A binder for this secreted protein from Actinomycetes faces an awkward chemical problem. The site is built largely of short strands, whose aliphatic and aromatic side chains lie among polar backbone groups and near a charged arginine. A helical partner has to cover the greasy parts without leaving the polar ones cut off from water and unpaired.

The target sequence, possibly one domain of the protein: MQPASPPPPPQPEGRPPMTETTPPVSPVAPAAAEATGAQVRVFSPNAGLIDGVPVTAPPYGDIQDIVISILQQRAQQLGAPTPAVITDDRYGGEIRLLVHPDGSTEQVG

The starting design, a 71-residue helical minibinder: SSEEEREEAIQAWLDSVLEELEELEEKIGGEIVEEAIKAVKEAKEKGDYSEDNLAYIAKLYERVLELAAAN

Co-folded model of the target and the binder:
Amino acid sequence: MQPASPPPPPQPEGRPPMTETTPPVSPVAPAAAEATGAQVRVFSPNAGLIDGVPVTAPPYGDIQDIVISILQQRAQQLGAPTPAVITDDRYGGEIRLLVHPDGSTEQVG
Amino acid sequence: SSEEEREEAIQAWLDSVLEELEELEEKIGGEIVEEAIKAVKEAKEKGDYSEDNLAYIAKLYERVLELAAAN
Repeated sequence: MQPASPPPPPQPEGRPPMTETTPPVSPVAPAAAEATGAQVRVFSPNAGLIDGVPVTAPPYGDIQDIVISILQQRAQQLGAPTPAVITDDRYGGEIRLLVHPDGSTEQVG
Repeated sequence: SSEEEREEAIQAWLDSVLEELEELEEKIGGEIVEEAIKAVKEAKEKGDYSEDNLAYIAKLYERVLELAAAN
């Protein structure tokens, strides 16, 4: 008997990419550039959203690990670092990160 | 459309959470598990996928998981 596990298992990446139907439009706004990065909202040590999609970690896990793993997978698929804006409902504040394909992160901005 | 894909992902998440909560209700029961189940069912019925409502559900689910781990 396995309580709650496996965790979100084959890794819900948030959502499928939209590259197949990309509109042929030039981006013209800084907000559009920010929209290409991930928007992460953390509610607790075990729960949050990535681009509006819920993600959770097991009780003994850490949501930061799950978020980084998902963003790393995205970076690997793109062949480039994934920018992210992370907010935390409990503490407030906002940090901006780049998540690299090897899983390392660096704060930007 | 990306909005439809997001809603489908949310619906899948709610379904998964509901299934887990119903299993946990059999094992540990309690008012918090019942509250979590009600919140998930209401979100599905009303289509309330706002980030605040999802945060509420996620926090209830986490509290249920904490109770389950304490057993």

All structures and binding effects here were predicted by a model, and experiments might show something different. At the start, binder helix 3 lay across the target's R41, F43, L49 and P54, while helix 1 covered target residues from G52 to T56. Each mutant was made from, and compared with, the best design up to that point, the incumbent.

The first mutant combined A9R in helix 1 with A55G in helix 3. Binder A9 had rested on target V53, and A55 on target F43. With this pair, the binder was expected to bind about as tightly. In a shifted pose, R9 still lay against V53, while G55 only grazed F43. The arginine's aliphatic stem probably stood in for the alanine methyl. Neither mutation was kept.

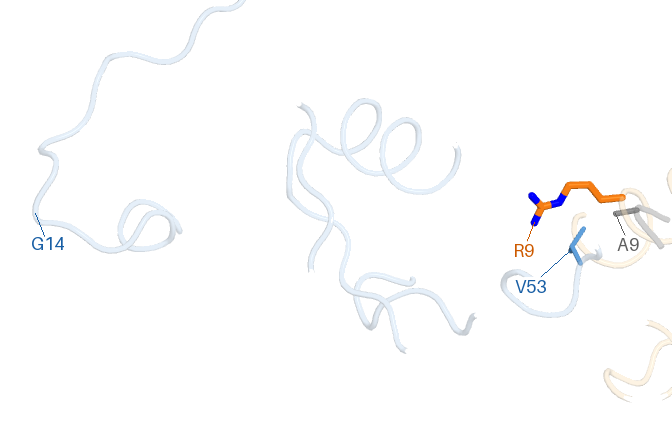
A9R beside target G14 and V53, with the old side chain in gray, the new one in orange and target residues in blue. In every panel, a dashed line is a polar contact in that particular model; the text goes by what most predictions agree on, which may be fewer bonds.

E51W replaced a helix 3 glutamate that formed a salt bridge with target R41 and leaned on target L49. For E51W, the model expected binding to fall sharply. It could not place the mutant reliably, so no new contacts could be read. Loss of the charge pair was a likely cause, perhaps compounded by the bulk of the indole. E51 stayed.

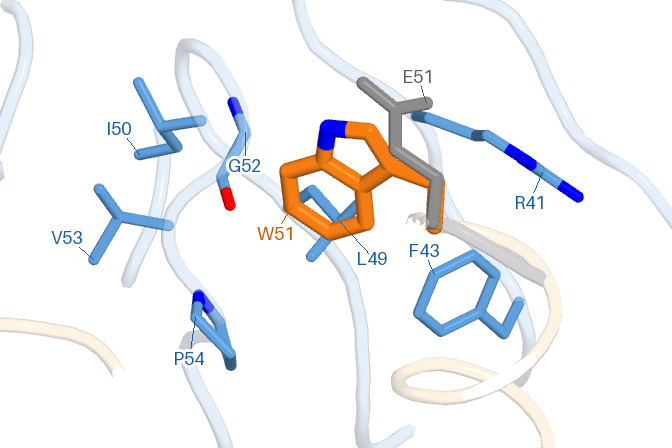
E51W laid onto the earlier pose, among target residues including R41, F43 and L49.

L54P changed the binder leucine that sat against the target's L49 and P54. Carrying L54P, the binder was predicted to attach less firmly, and the mutant was dropped. No dependable pose emerged. Proline lacks the amide hydrogen that a helix uses for backbone bonding, so it may have distorted helix 3 as well as removing a hydrophobic contact.

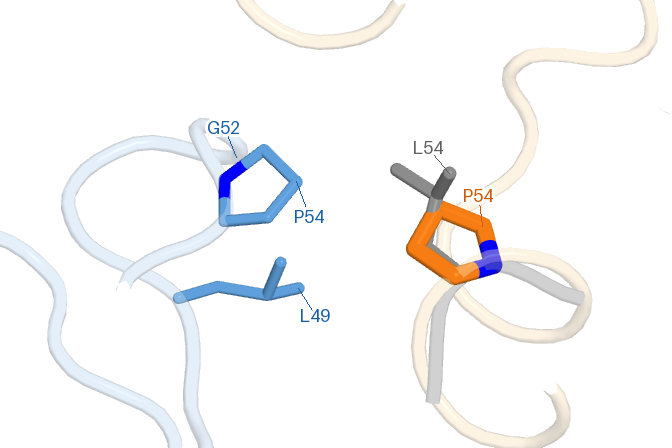
Binder L54P near target L49, G52 and P54.

A58L enlarged a helix 3 alanine that touched target F43. With A58L, the binder was expected to bind more tightly, and this mutant became the incumbent. The leucine reached both F43 and P54 of the target, the pose moved, and binder K59 lost its contact with F43. The longer nonpolar side chain plausibly covered surface that a methyl could not reach.

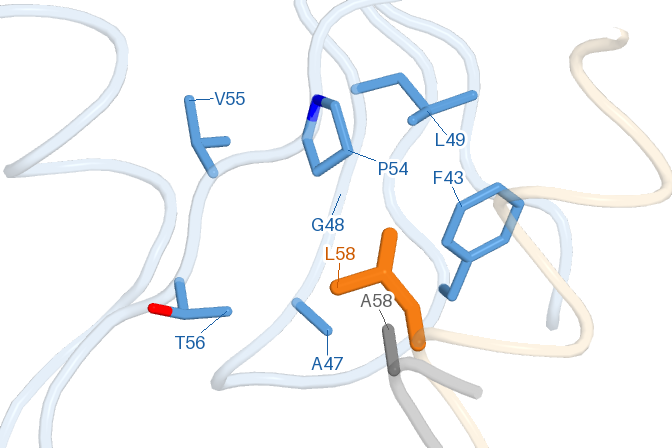
A58L among target residues including F43, A47 and P54.

I10V and L58S came together. Binder I10 had lain against target V53, and L58 against target F43 and P54. For this pair, the model expected binding roughly to hold, so the incumbent stood. V10 kept the V53 contact, while S58 only skimmed target A47 and P54. Elsewhere, binder R6 gained a hydrogen bond to the backbone of target G52, and K59 returned to F43. These gains may have offset the missing leucine, which was not indispensable in this combination.

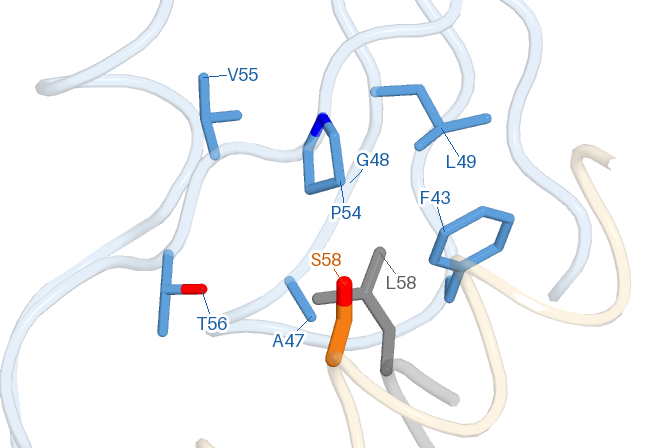
L58S with nearby target residues including F43, A47 and P54.

Y61T and E62F altered neighbours in helix 3. Y61 had rested on target T56, while E62 hydrogen-bonded to target S44 and touched A47. Carrying both, the binder was predicted to attach less firmly, and neither was kept. In the altered pose, T61 had no lasting contact and F62 lay against target N46 and T56. Either the lost tyrosine packing or the swap of a polar group for a phenyl ring could have been responsible.

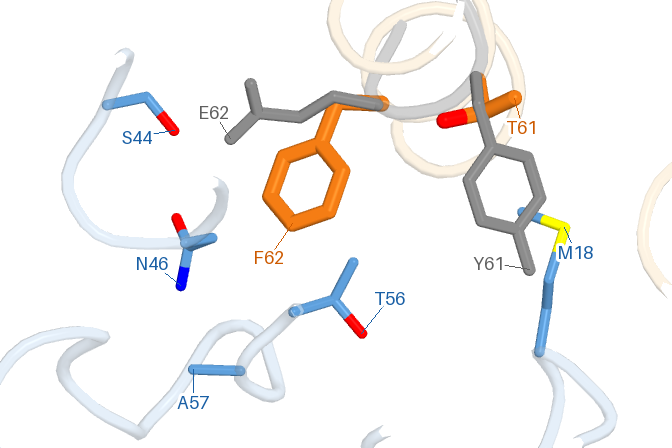
E62F and Y61T near target S44, N46 and T56, with the old binder laid onto the new pose.

K59N changed a helix 3 lysine that had no persistent target contact in the incumbent. With K59N, the binder was expected to bind far more tightly, making it the new incumbent. N59 had no persistent contact either, so the contacts did not explain the gain. Removing a positive charge from the helix that approached target R41 may have helped, but that was conjecture.

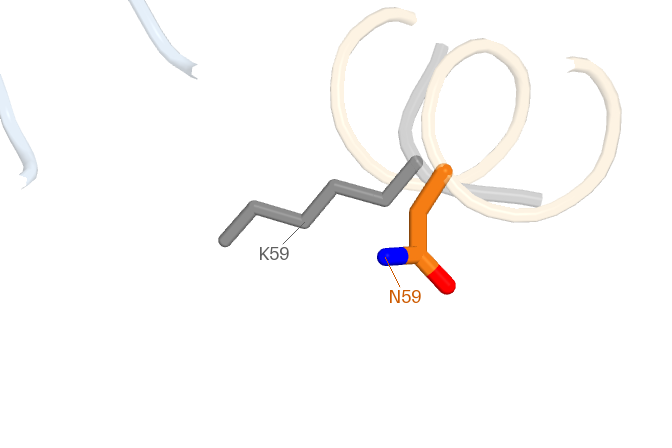
K59N, with no target residue close enough to be drawn.

E51Y replaced the glutamate that now paired with target R41 and also touched target L49 and G52. For E51Y, the model expected binding to fall steeply, and the glutamate was retained. The mutant had no trustworthy pose. Like tryptophan, tyrosine put a large neutral ring where a carboxylate had met the arginine, suggesting that this position needed the charge, the slimmer shape or both.

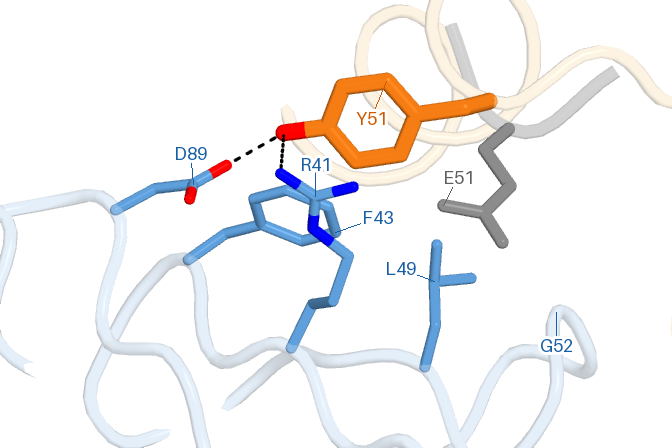
E51Y among target R41, F43, L49, G52 and D89.

E62A shortened the glutamate that hydrogen-bonded to target S44 and lay against A47. Carrying E62A, the binder was predicted to attach much less firmly, and the incumbent stood. The pose shifted, and A62 made no stable contact. A methyl probably offered too little reach or polarity for this edge of the site.

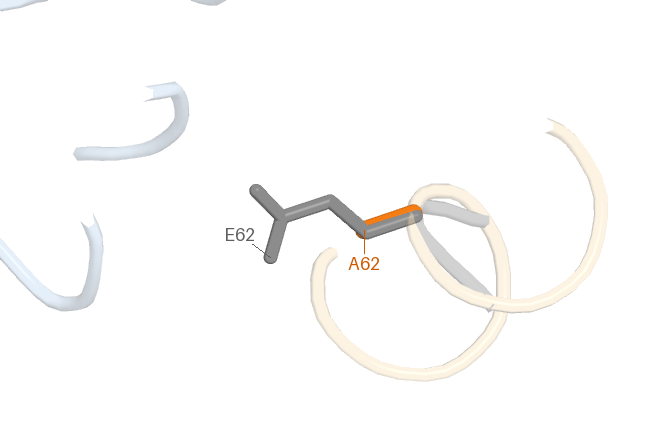
E62A, with the old binder laid onto the new pose and no target residue near enough to draw.

L54F exchanged the binder leucine lying on target L49 and P54 for an aromatic residue. With L54F, the binder was expected to bind about as tightly, so leucine stayed. The ring met the same partners in an adjusted pose. Taken with the proline result, this suggested that a helix-compatible hydrophobic residue sufficed and that extra size added little.

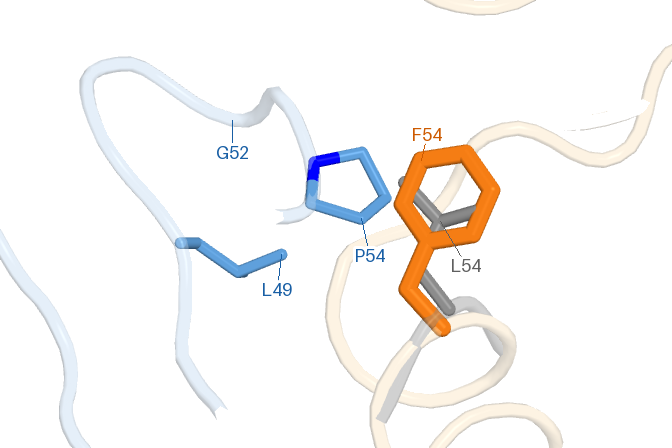
Binder L54F beside target L49, G52 and P54, with the old binder laid onto the new pose.

A55G was next paired with E62T. A55 had touched target F43, and E62 still bonded to target S44 and contacted A47. For this pair, the model expected binding to rise, and both mutations entered the incumbent. G55 only brushed F43, and T62 lightly met target N46, A47 and T56. As the pose moved, binder R6 left target V53 and E51 left target G52. These sparser contacts did not account for the gain, and neither mutation was tested alone. The S44 bond was evidently dispensable here, perhaps because a small polar threonine suited the new seating.

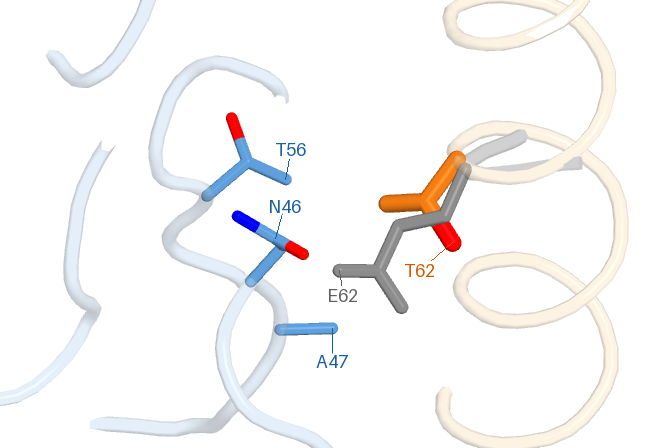
E62T near target N46, A47 and T56, with the old binder laid onto the new pose.

E34K and L65Q changed a helix 2 glutamate with no regular target contact and a helix 3 leucine that grazed target P59. Carrying both, the binder was predicted to attach with about equal firmness, and neither was adopted. K34 remained out of contact, and Q65 just reached target A57. Both positions seemed too peripheral to matter much.

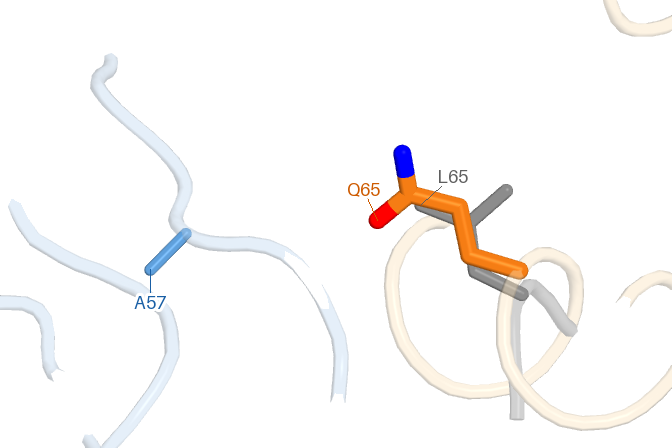
L65Q beside target A57.

L58E put a carboxylate in place of the leucine seated on target F43, A47 and P54. With L58E, the binder was expected to bind less tightly, so L58 remained. E58 lay against target A47, G48 and P54, and hydrogen-bonded to the backbone of G48, V55 and T56 and to the T56 side chain. Binder R6 regained target V53, but position 58 no longer met F43, and binder L54 lost target L49. The new bonds probably failed to repay the lost hydrophobic packing and the cost of stripping water from a charge, a cost the earlier neutral serine would have largely escaped.

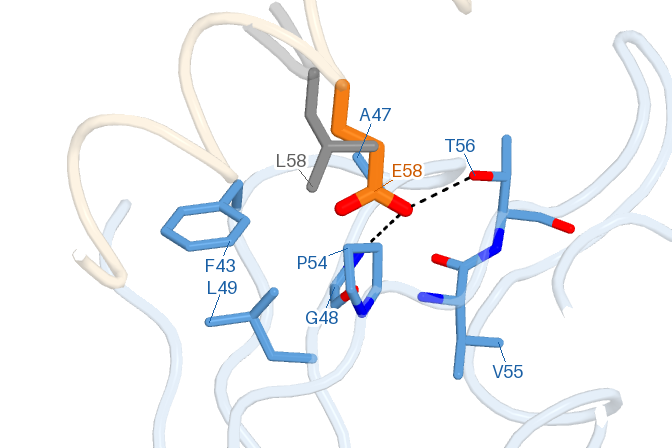
L58E among target residues including F43, G48, V55 and T56.

L65Q was then made alone, at the leucine that skimmed target P59. For L65Q, the model expected binding to stay about level, and the incumbent was unchanged. The pose shifted and Q65 held no consistent contact, which suggested that the leucine's light touch was worth little.

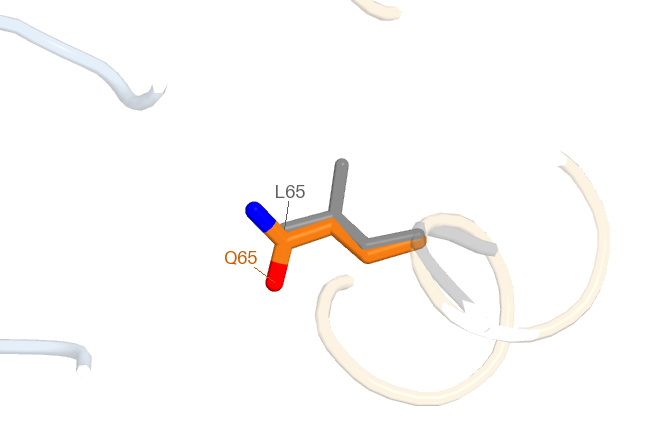
L65Q, with the old binder laid onto the new pose and no target residue within drawing range.

E4A and A9R both lay in helix 1, where E4 had no lasting target contact and A9 rested on target V53. Carrying this pair, the binder was predicted to attach about as firmly, and neither was carried forward. In a shifted pose, A4 stayed clear of the target, R9 touched target R15 as well as V53, and binder R6 picked up target G52. The added contacts may have been too exposed to contribute much.

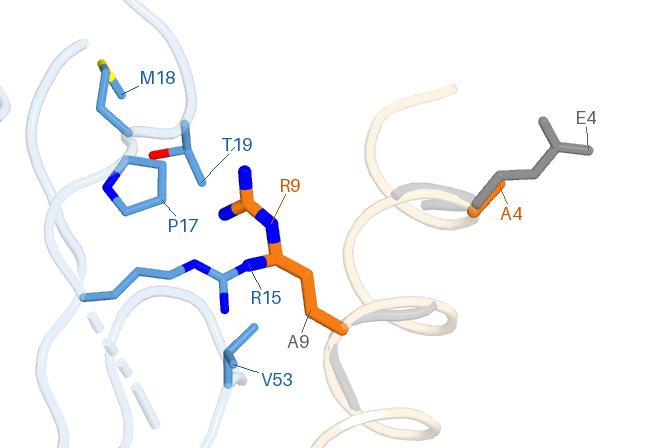
A9R and E4A with target residues including R15 and V53, the old binder laid onto the new pose.

E4N changed that same noncontacting glutamate to a neutral amide. With E4N, the binder was expected to bind about as tightly, and E4 was kept. The pose moved, but N4 found no steady partner, consistent with a position outside the interface.

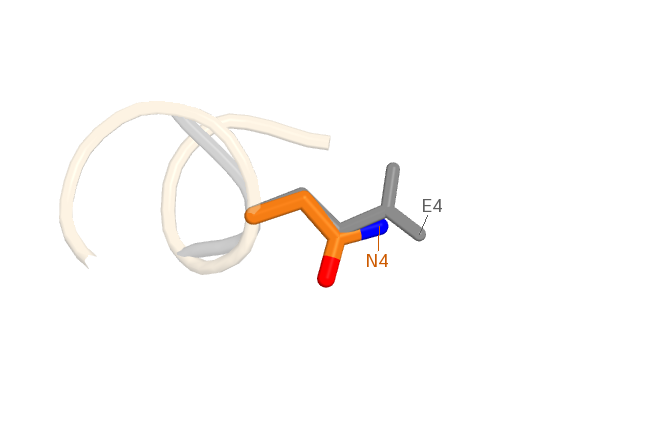
E4N, with the old binder laid onto the new pose and no target residue close enough to show.

The best design overall carried A55G, A58L, K59N and E62T. It was predicted to bind far more tightly than the start, through a confidently modelled interface.

Its sequence: SSEEEREEAIQAWLDSVLEELEELEEKIGGEIVEEAIKAVKEAKEKGDYSEDNLGYILNLYTRVLELAAAN

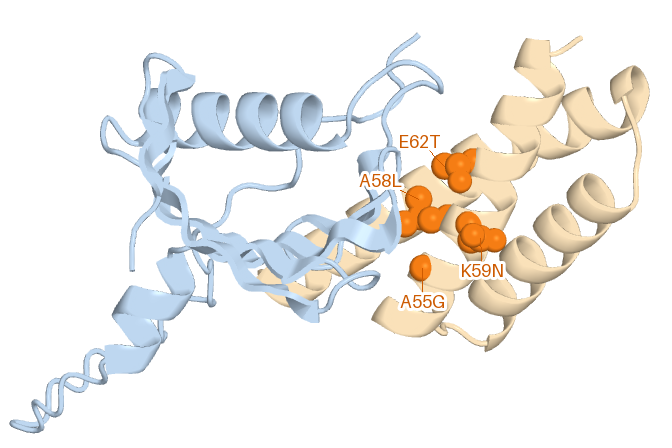
The whole final complex, with the target pale blue, the binder pale orange and the side chains that differ from the start as orange spheres.

For this target, the predictions favored an acidic anchor beside a hydrophobic face. Binder E51 and D52 formed salt bridges with target R41, although only E51 was varied. Position 54 suited leucine or phenylalanine against target L49 and P54, and position 58 favored leucine over alanine or glutamate near target F43, A47 and P54. Binder A9 and I10 on target V53, W13 on P54, Y61 on T56 and A69 on P59 completed the face, though their separate contributions were not isolated. The predictions also preferred asparagine to lysine at 59, and favored glycine at 55 together with threonine at 62, for reasons the contacts left open. They disfavored aromatic rings at 51, proline at 54, alanine at 62, the combination of T61 and F62, and a carboxylate at 58, however well it hydrogen-bonded.